How does the starting design sit on its target? The binder is a nanobody, and the target is a DUF5348 domain-containing protein from Candidatus Hakubella thermalkaliphila. Every structure and every binding effect described here is computed; none has been measured.

The target's sequence: MMREGVLRYDADLDRWCYDEGDARESLYCGEVIAVRITDHFLWGRVEMDRRRDWYCIFRGKNETVVTLRKGNWYPARMKD
The starting nanobody's sequence: EVQLVESGGGLVQAGGSLRLSCVASGIITDDYIMAWYRQPPGNERDWVATIWKTKTYYADSVKGRFTVSRDNAKNTLYLQMNSLEPEDTATYYCWDNDRNIWGQGTLVTVSS

In silico complex, binder last:
Amino acid sequence: MMREGVLRYDADLDRWCYDEGDARESLYCGEVIAVRITDHFLWGRVEMDRRRDWYCIFRGKNETVVTLRKGNWYPARMKD
Amino acid sequence: EVQLVESGGGLVQAGGSLRLSCVASGIITDDYIMAWYRQPPGNERDWVATIWKTKTYYADSVKGRFTVSRDNAKNTLYLQMNSLEPEDTATYYCWDNDRNIWGQGTLVTVSS
């Protein structure tokens, strides 16, 4: 079952969260998530580096890496 | 290219209500994440509410008092503010997440 929500930064927790409106889940490195960057969802995983910058590493031939911007909200999907 | 223009701010007594409007000069659809932020005098800009599709999200300080909504036919985002408190005094900004565009702001002053 596919859930739909947003990937957003929670400043009080200093952590990225998956938020469906009525439930919010902190994310951990390695968690699989689909994120819409422009006009479609791409599957990847979230990771954090030693400087506590978060990014999404998308599956594919060239494995695209996108840094998550704290001020931005990203449409997202997760599997049950 | 797309511009956002807020309106509806003003002076209101504590306990009162206001409805803010944000009109976009371009098309907004349900796929756009749209939000309200506010900047109290002398402070940083704080997130207030966000809408995406049918989902709404609120800062804890405004839950139950504020309602974000939109009318896509009018390219307009709304913020209904009820039970206003002096701490709600701020300049309120409309934000289009996908385009990274801010409005110019509308001032809300809540007097005790």

Residues are numbered sequentially along each chain, not by an antibody scheme. The nanobody settles around the target's W73, which is touched by I33 from CDR1, W47 from the framework, T50 and Y57 from CDR2, and W95 and N97 from CDR3. Beside this aromatic center, W52 and K55 of CDR2 lie along the target's E4 and G5, and K53 forms a salt bridge with E4. On another side, the backbone of D31 hydrogen-bonds to the target's R36, and D98 forms a salt bridge with that same arginine. This starting design is the first template.

What happens when D31Q and T50L are made together? In the template, D31 gives R36 a hydrogen bond from its backbone, while T50 packs against W73. The pair is predicted to weaken binding greatly, so the template stays as it is. The model finds no reliable placement for the variant, so new contacts can't be read. Leucine is bulkier and greasier than threonine and may not fit beside W73, but this step alone can't separate the two substitutions.

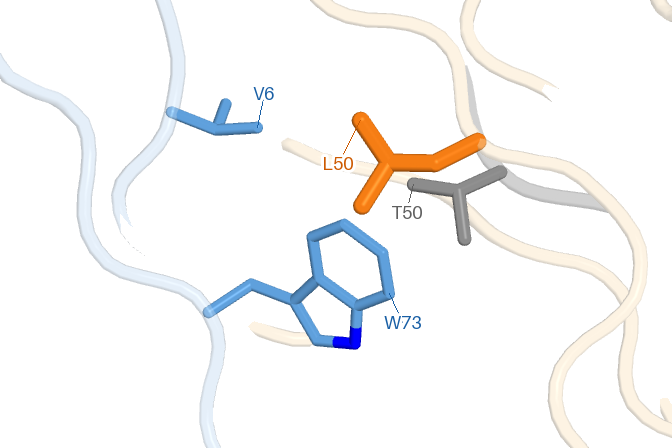
The old side chain is gray, the new one orange and the target's residues blue in this close-up of T50L with target residues V6 and W73. Dashes in these pictures mark polar contacts in a single prediction; the text goes by what most predictions agree on, which may be fewer bonds.

Can CDR2 and CDR3 change at once, through T56P and N97L? T56 only grazes the target's G21. N97 does more: its side chain hydrogen-bonds to the backbone of W73 and packs on that residue. The calculation strongly disfavors the double change, and the template is kept. With no trustworthy pose, the contacts leave the cause open. Leucine can't replace the polar contact of N97, which may contribute, but proline at 56 could equally be at fault.

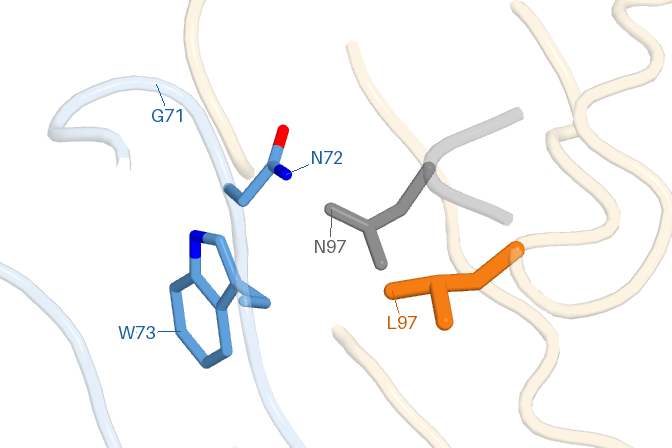
Close-up of N97L with target residues G71, N72 and W73.

Would two arginines serve in CDR2, as K55R and Y57R? K55 hydrogen-bonds to the backbone of E4 and packs on G5. Y57 lies across V6, D19, E20, G21 and W73, and also hydrogen-bonds to the backbone of D19. The pair is predicted to be severely damaging, and the template does not change. The predicted complex is too uncertain to show where the arginines go. Y57R swaps a largely nonpolar side chain for a charged one, a likely drawback, though K55R may share the blame.

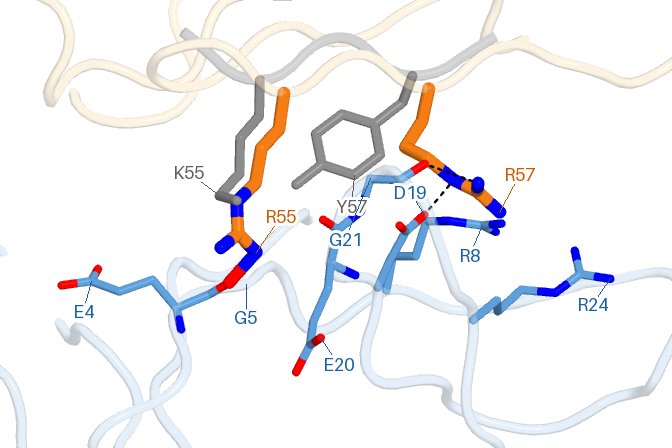
Close-up of Y57R and K55R with target residues E4, G5, R8, D19, E20, G21 and R24.

What about D31T with T50K? These are the two positions of the first step, with D31 holding R36 through its backbone and T50 resting on W73. The variant is expected to be a weaker binder, and the template stands. Its placement is again unsettled. Lysine brings length and charge to a spot where a small side chain met an aromatic one, which may be the trouble, but the contribution of D31T remains unknown.

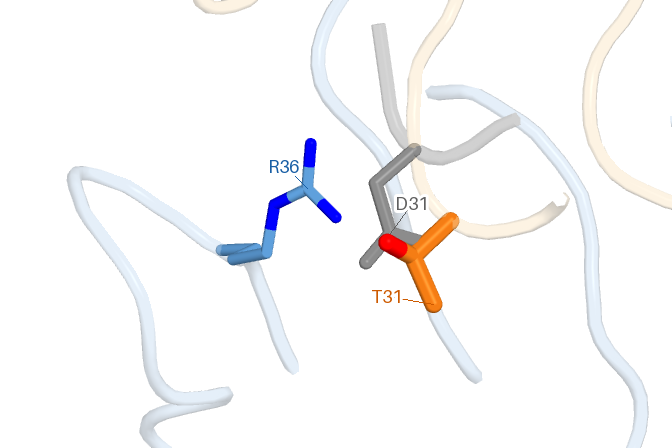
Close-up of D31T with target residue R36.

How much side chain can be removed, if Y57G and N97G are combined? Y57 has its broad contact with V6, D19, E20, G21 and W73 plus the hydrogen bond to D19's backbone; N97 has its hydrogen bond and packing at W73. Removing both is predicted to weaken binding by a large margin, so neither substitution is carried forward. No dependable pose emerges. Glycine has no side chain with which to replace any of these contacts, a likely reason for the loss, though the two positions can't be ranked.

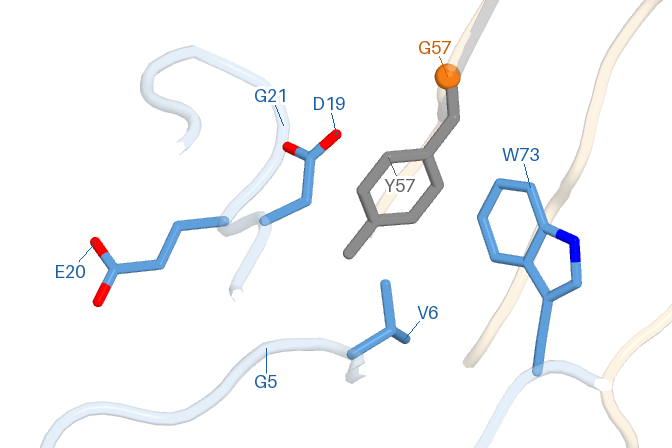
Close-up of Y57G, laid onto the earlier design's pose, with target residues G5, V6, D19, E20, G21 and W73.

And if Y57 alone becomes isoleucine, Y57I? The tyrosine being replaced is the same widely spread one, with its hydrogen bond to the backbone of D19. This substitution is predicted to strengthen binding, and the design carrying it becomes the template. I57 packs only on D19, while I33 gains contact with the target's Y74. The contact list has become shorter at position 57, so it doesn't explain the gain; the small change at I33 is at most a hint.

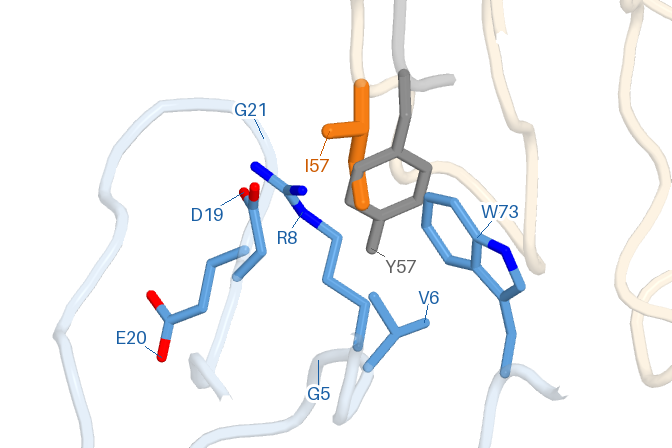
Close-up of Y57I with target residues G5, V6, R8, D19, E20, G21 and W73.

Does D31Q behave differently when it comes alone? D31 still hydrogen-bonds to R36 through its backbone. The substitution is predicted to be tolerated, with binding about the same, and the template keeps D31. Q31 makes the same backbone hydrogen bond. That contact doesn't depend on the side chain's charge, which probably explains the small effect. It also shifts suspicion for the first step toward T50L, although the template has changed since then.

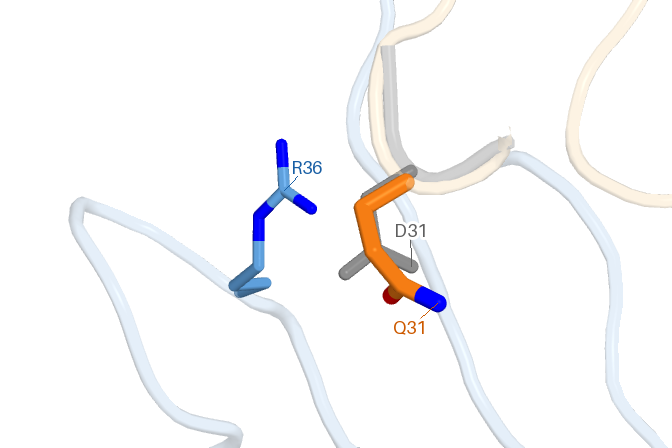
Close-up of D31Q with target residue R36.

What follows from W52Y together with K55I? W52 packs on E4, G5, V6, F41 and P75. K55 hydrogen-bonds to the backbone of E4 and packs on E4, G5 and E20. The calculation favors the pair, and both substitutions enter the template. Y52 gives up F41 but adds a hydrogen bond to E4; I55 loses its hydrogen bond yet keeps all its packing, and K53 now packs on E4 as well. A nonpolar side chain may suit the packing role at 55 better than a charged one, but the credit belongs to the pair.

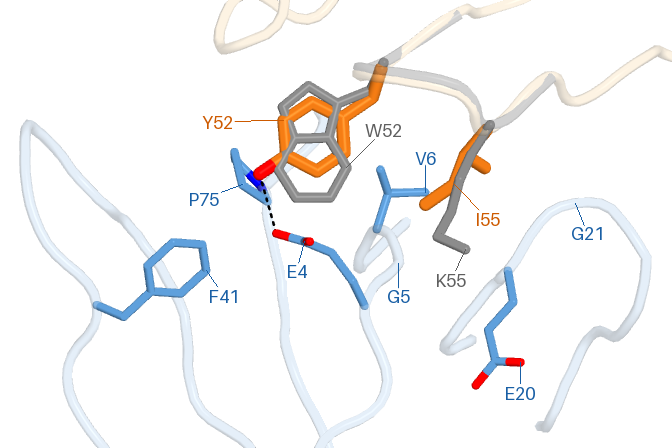
Close-up of W52Y and K55I with target residues E4, G5, V6, E20, G21, F41 and P75.

Can an aromatic side chain at position 31, D31Y, make more of R36? D31 offers the target only its backbone hydrogen bond there. The variant is predicted to bind about as well as the template, which therefore stays unchanged. Y31 keeps the backbone hydrogen bond and adds packing on R36. The larger side chain finds a contact, but apparently one of little predicted value.

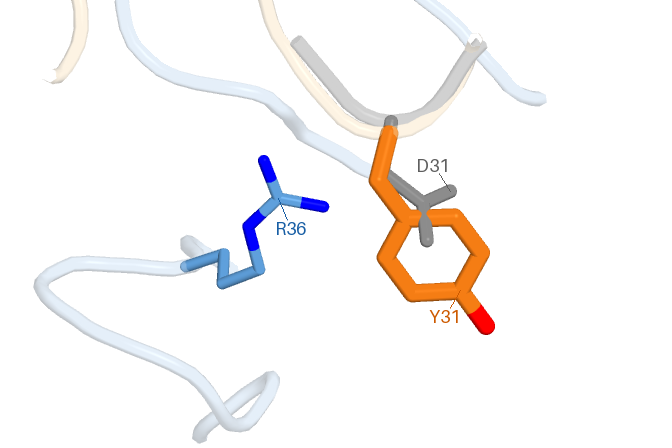
Close-up of D31Y with target residue R36.

Does D31Y fare otherwise when N97S joins it? D31 has its backbone bond to R36, and N97 both hydrogen-bonds to the backbone of W73 and packs on it. Together they are predicted to be neutral, and neither is adopted. Y31 packs on R36, keeps the backbone bond and adds a hydrogen bond to the backbone of D39. S97 keeps its hydrogen bond to W73 but not the packing, and I33 gains V6. Serine is small but still polar, which likely preserves the key contact at 97.

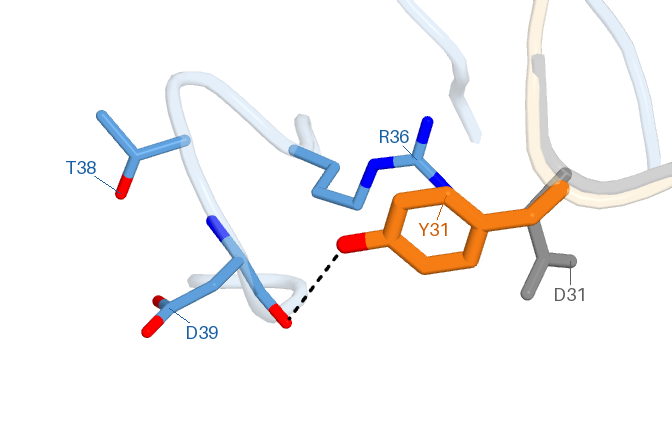
Close-up of D31Y with target residues R36, T38 and D39.

What if the charge at position 53 is reversed by K53D? K53 packs on E4 and forms a salt bridge with it, though it also lies near the like-charged R77. The substitution is predicted to be damaging, and the template retains K53. D53 holds no steady contact with the target, and Y52 loses its hydrogen bond to E4, even as D31 gains a salt bridge with R36. An acid facing the acidic E4 probably repels it, where lysine attracted it.

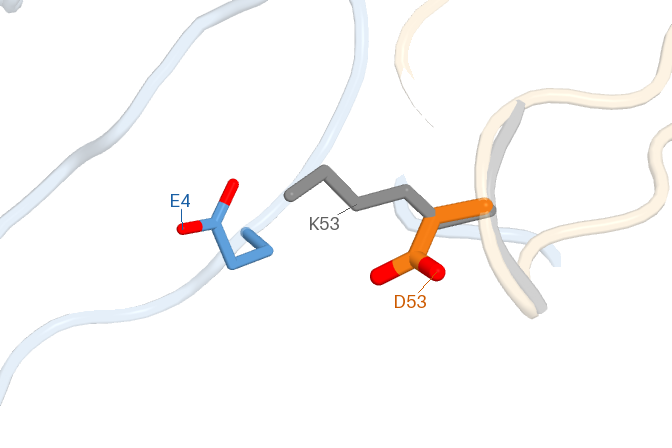
Close-up of K53D with target residue E4.

Could position 57 carry an acid, as I57E? In the template, I57 packs on the target's D19. This variant is expected to be a far weaker binder, so I57 remains. The model no longer commits to one arrangement, and no new contacts can be described. Glutamate brings negative charge close to D19, which is itself acidic, so repulsion is a reasonable suspicion.

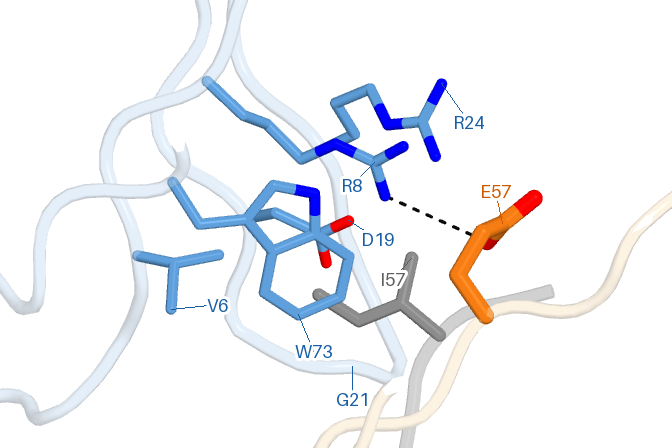
Close-up of I57E with target residues V6, R8, D19, G21, R24 and W73.

Is lysine itself needed at 53, or would K53R do? K53 provides packing and a salt bridge at E4, with R77 as a like-charged neighbor. The exchange is predicted to leave binding essentially unchanged, and the template keeps its lysine. R53 also packs on E4 and forms the salt bridge, but now lies near both R36 and R77. The retained positive charge likely accounts for the tolerance.

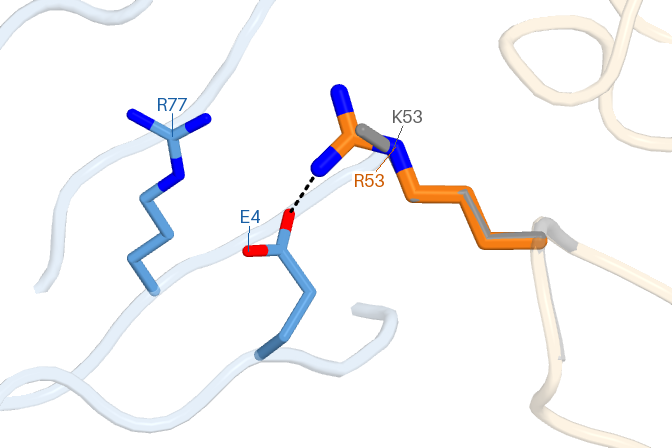
Close-up of K53R with target residues E4 and R77.

How do Y52K and I55T do as a pair? Y52 hydrogen-bonds to E4 and packs on E4, G5, V6 and P75, while I55 packs on E4, G5 and E20. The calculation disfavors the combination heavily, and the template is unaltered. The variant has no convincing placement on the target. Both substitutions make the surface more polar where the template relies on packing, a plausible weakness, but nothing here shows which one matters more.

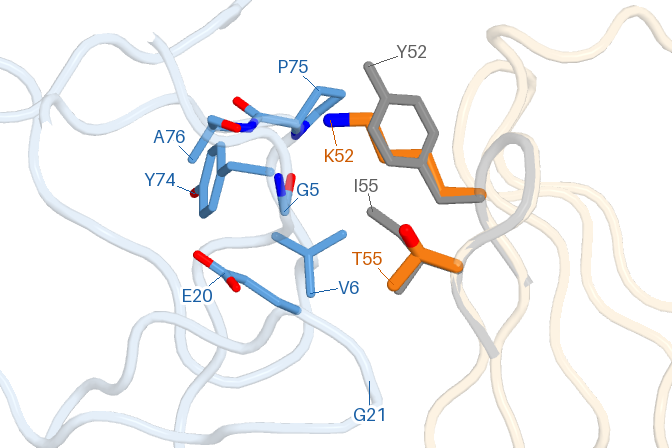
Close-up of Y52K and I55T, laid onto the earlier design's pose, with target residues G5, V6, E20, G21, Y74, P75 and A76.

Must position 97 be polar, or can N97I stand in? N97 hydrogen-bonds to the backbone of W73 and packs on the residue. The substitution is predicted to be tolerated, with no clear gain or loss, and N97 stays in the template. I97 packs on W73 without the hydrogen bond. Elsewhere, Y37 gains a hydrogen bond to W73 and I33 trades Y74 for V6, while Y52 loses its hydrogen bond to E4 and its packing on G5. Nonpolar packing on W73 may partly compensate for the lost polar contact.

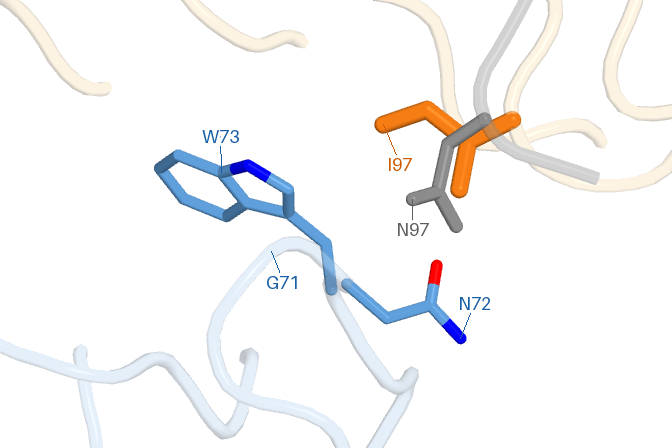
Close-up of N97I with target residues G71, N72 and W73.

Would another nonpolar side chain do at 55, through I55M? I55 packs on E4, G5 and E20. Methionine is predicted to weaken binding, and the template holds on to isoleucine. M55 still touches G5 and E20, leaves E4, and reaches V6 and G21. The contacts shift rather than vanish, so they don't clearly explain the drop; being nonpolar is evidently not enough by itself in this prediction.

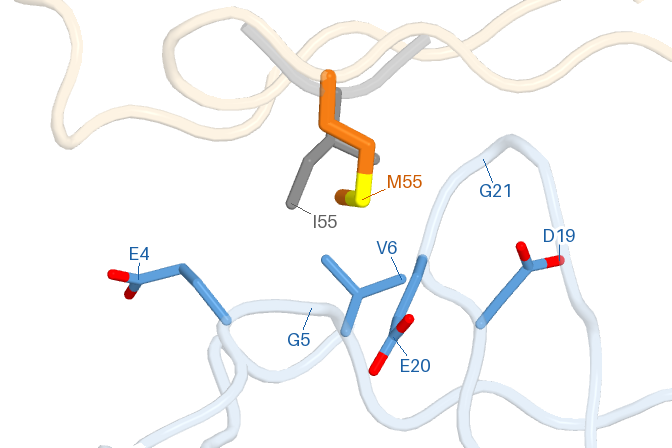
Close-up of I55M with target residues E4, G5, V6, D19, E20 and G21.

Now that its neighbors have changed, should tyrosine return at 57, as I57Y? I57 packs only on D19. The reversal is predicted to be disadvantageous, and I57 stays. Y57 regains V6, D19, E20, G21 and W73 and the hydrogen bond to D19's backbone, but I55 loses G5 and E20. The bulkier tyrosine may crowd its neighbor, so that its own wider contact comes at a cost.

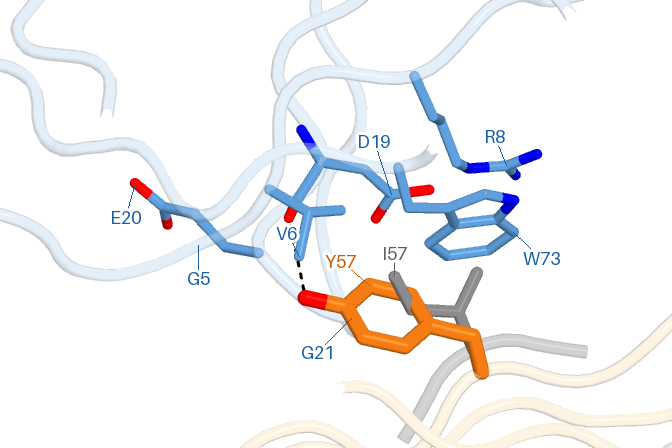
Close-up of I57Y with target residues G5, V6, R8, D19, E20, G21 and W73.

What does a long, charged side chain do at 97, with N97R? N97 has the hydrogen bond to W73's backbone and packing on W73. The substitution is predicted to be advantageous, and R97 joins the template. It hydrogen-bonds to the backbone of R36, I37 and W73 and to N72, and packs on W73 and Y74. I33 also gains V6, and I57 gains W73. Arginine's length and polarity likely let it reach these extra partners, which seems to outweigh its closeness to the like-charged R36.

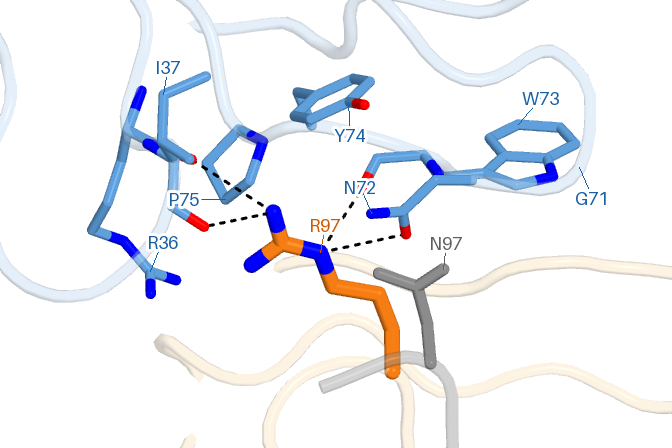
Close-up of N97R with target residues R36, I37, G71, N72, W73, Y74 and P75.

Is there room for a ring at position 33, as in I33Y? I33 packs on V6, W73, Y74 and P75. The change is predicted to be highly damaging, and the template keeps I33. The variant's position on the target can't be resolved. Tyrosine is larger and more polar than isoleucine, and probably fits poorly among these residues.

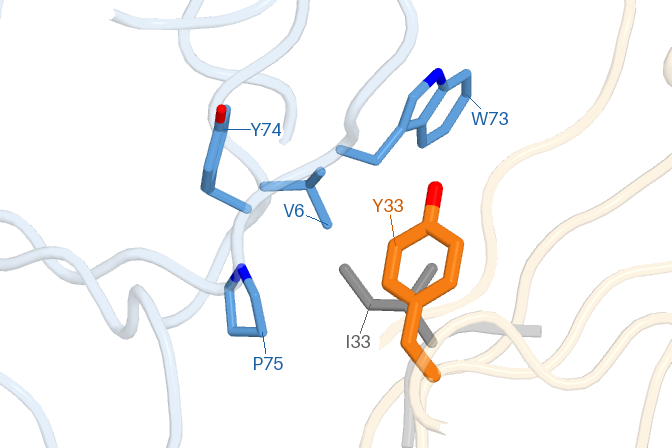
Close-up of I33Y with target residues V6, W73, Y74 and P75.

Which design finishes ahead? It is the template with Y57I, W52Y, K55I and N97R, expected to be a far stronger binder than the starting nanobody.

The final nanobody's sequence: EVQLVESGGGLVQAGGSLRLSCVASGIITDDYIMAWYRQPPGNERDWVATIYKTITIYADSVKGRFTVSRDNAKNTLYLQMNSLEPEDTATYYCWDRDRNIWGQGTLVTVSS

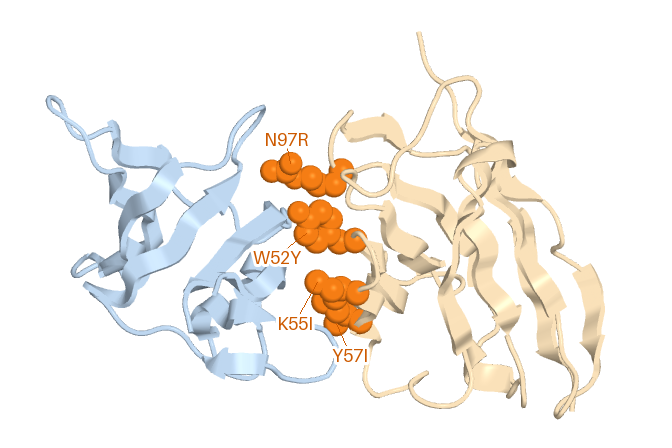
The whole final complex, with the target pale blue, the binder pale orange and the side chains that differ from the start shown as orange spheres.

What, then, does this target want from a binder? The predictions favor a compact, mostly nonpolar surface around the target's W73, edged with well-placed polar contacts. At 33, keep isoleucine and avoid tyrosine. At 57, isoleucine is favored over tyrosine, even though tyrosine touches more; glutamate is strongly disfavored, while arginine and glycine failed only in pairs. At 55, isoleucine is preferred to methionine, and its advantage over lysine was seen only alongside W52Y. Tyrosine at 52 belongs to that same favorable pair, so its own share is unknown.

At 53, a positive charge suits the target's E4: lysine and arginine are about equal, and aspartate is disfavored. At 97, arginine is the best choice tested, with its reach to R36, I37, N72, W73 and Y74. Isoleucine is tolerated there, as is serine alongside D31Y, whereas leucine and glycine appeared only in failed pairs.

Position 31 is forgiving of glutamine and tyrosine, probably because its backbone makes the contact with R36. Threonine at 50 is best left alone, since leucine and lysine both came with losses, though never tested by themselves. W47 and W95 pack on W73 and D98 pairs with R36 in the final design; they were never varied, so keeping them is the cautious choice. Above all, a longer list of contacts is no guarantee of stronger predicted binding: what a new side chain does to its neighbors counts too.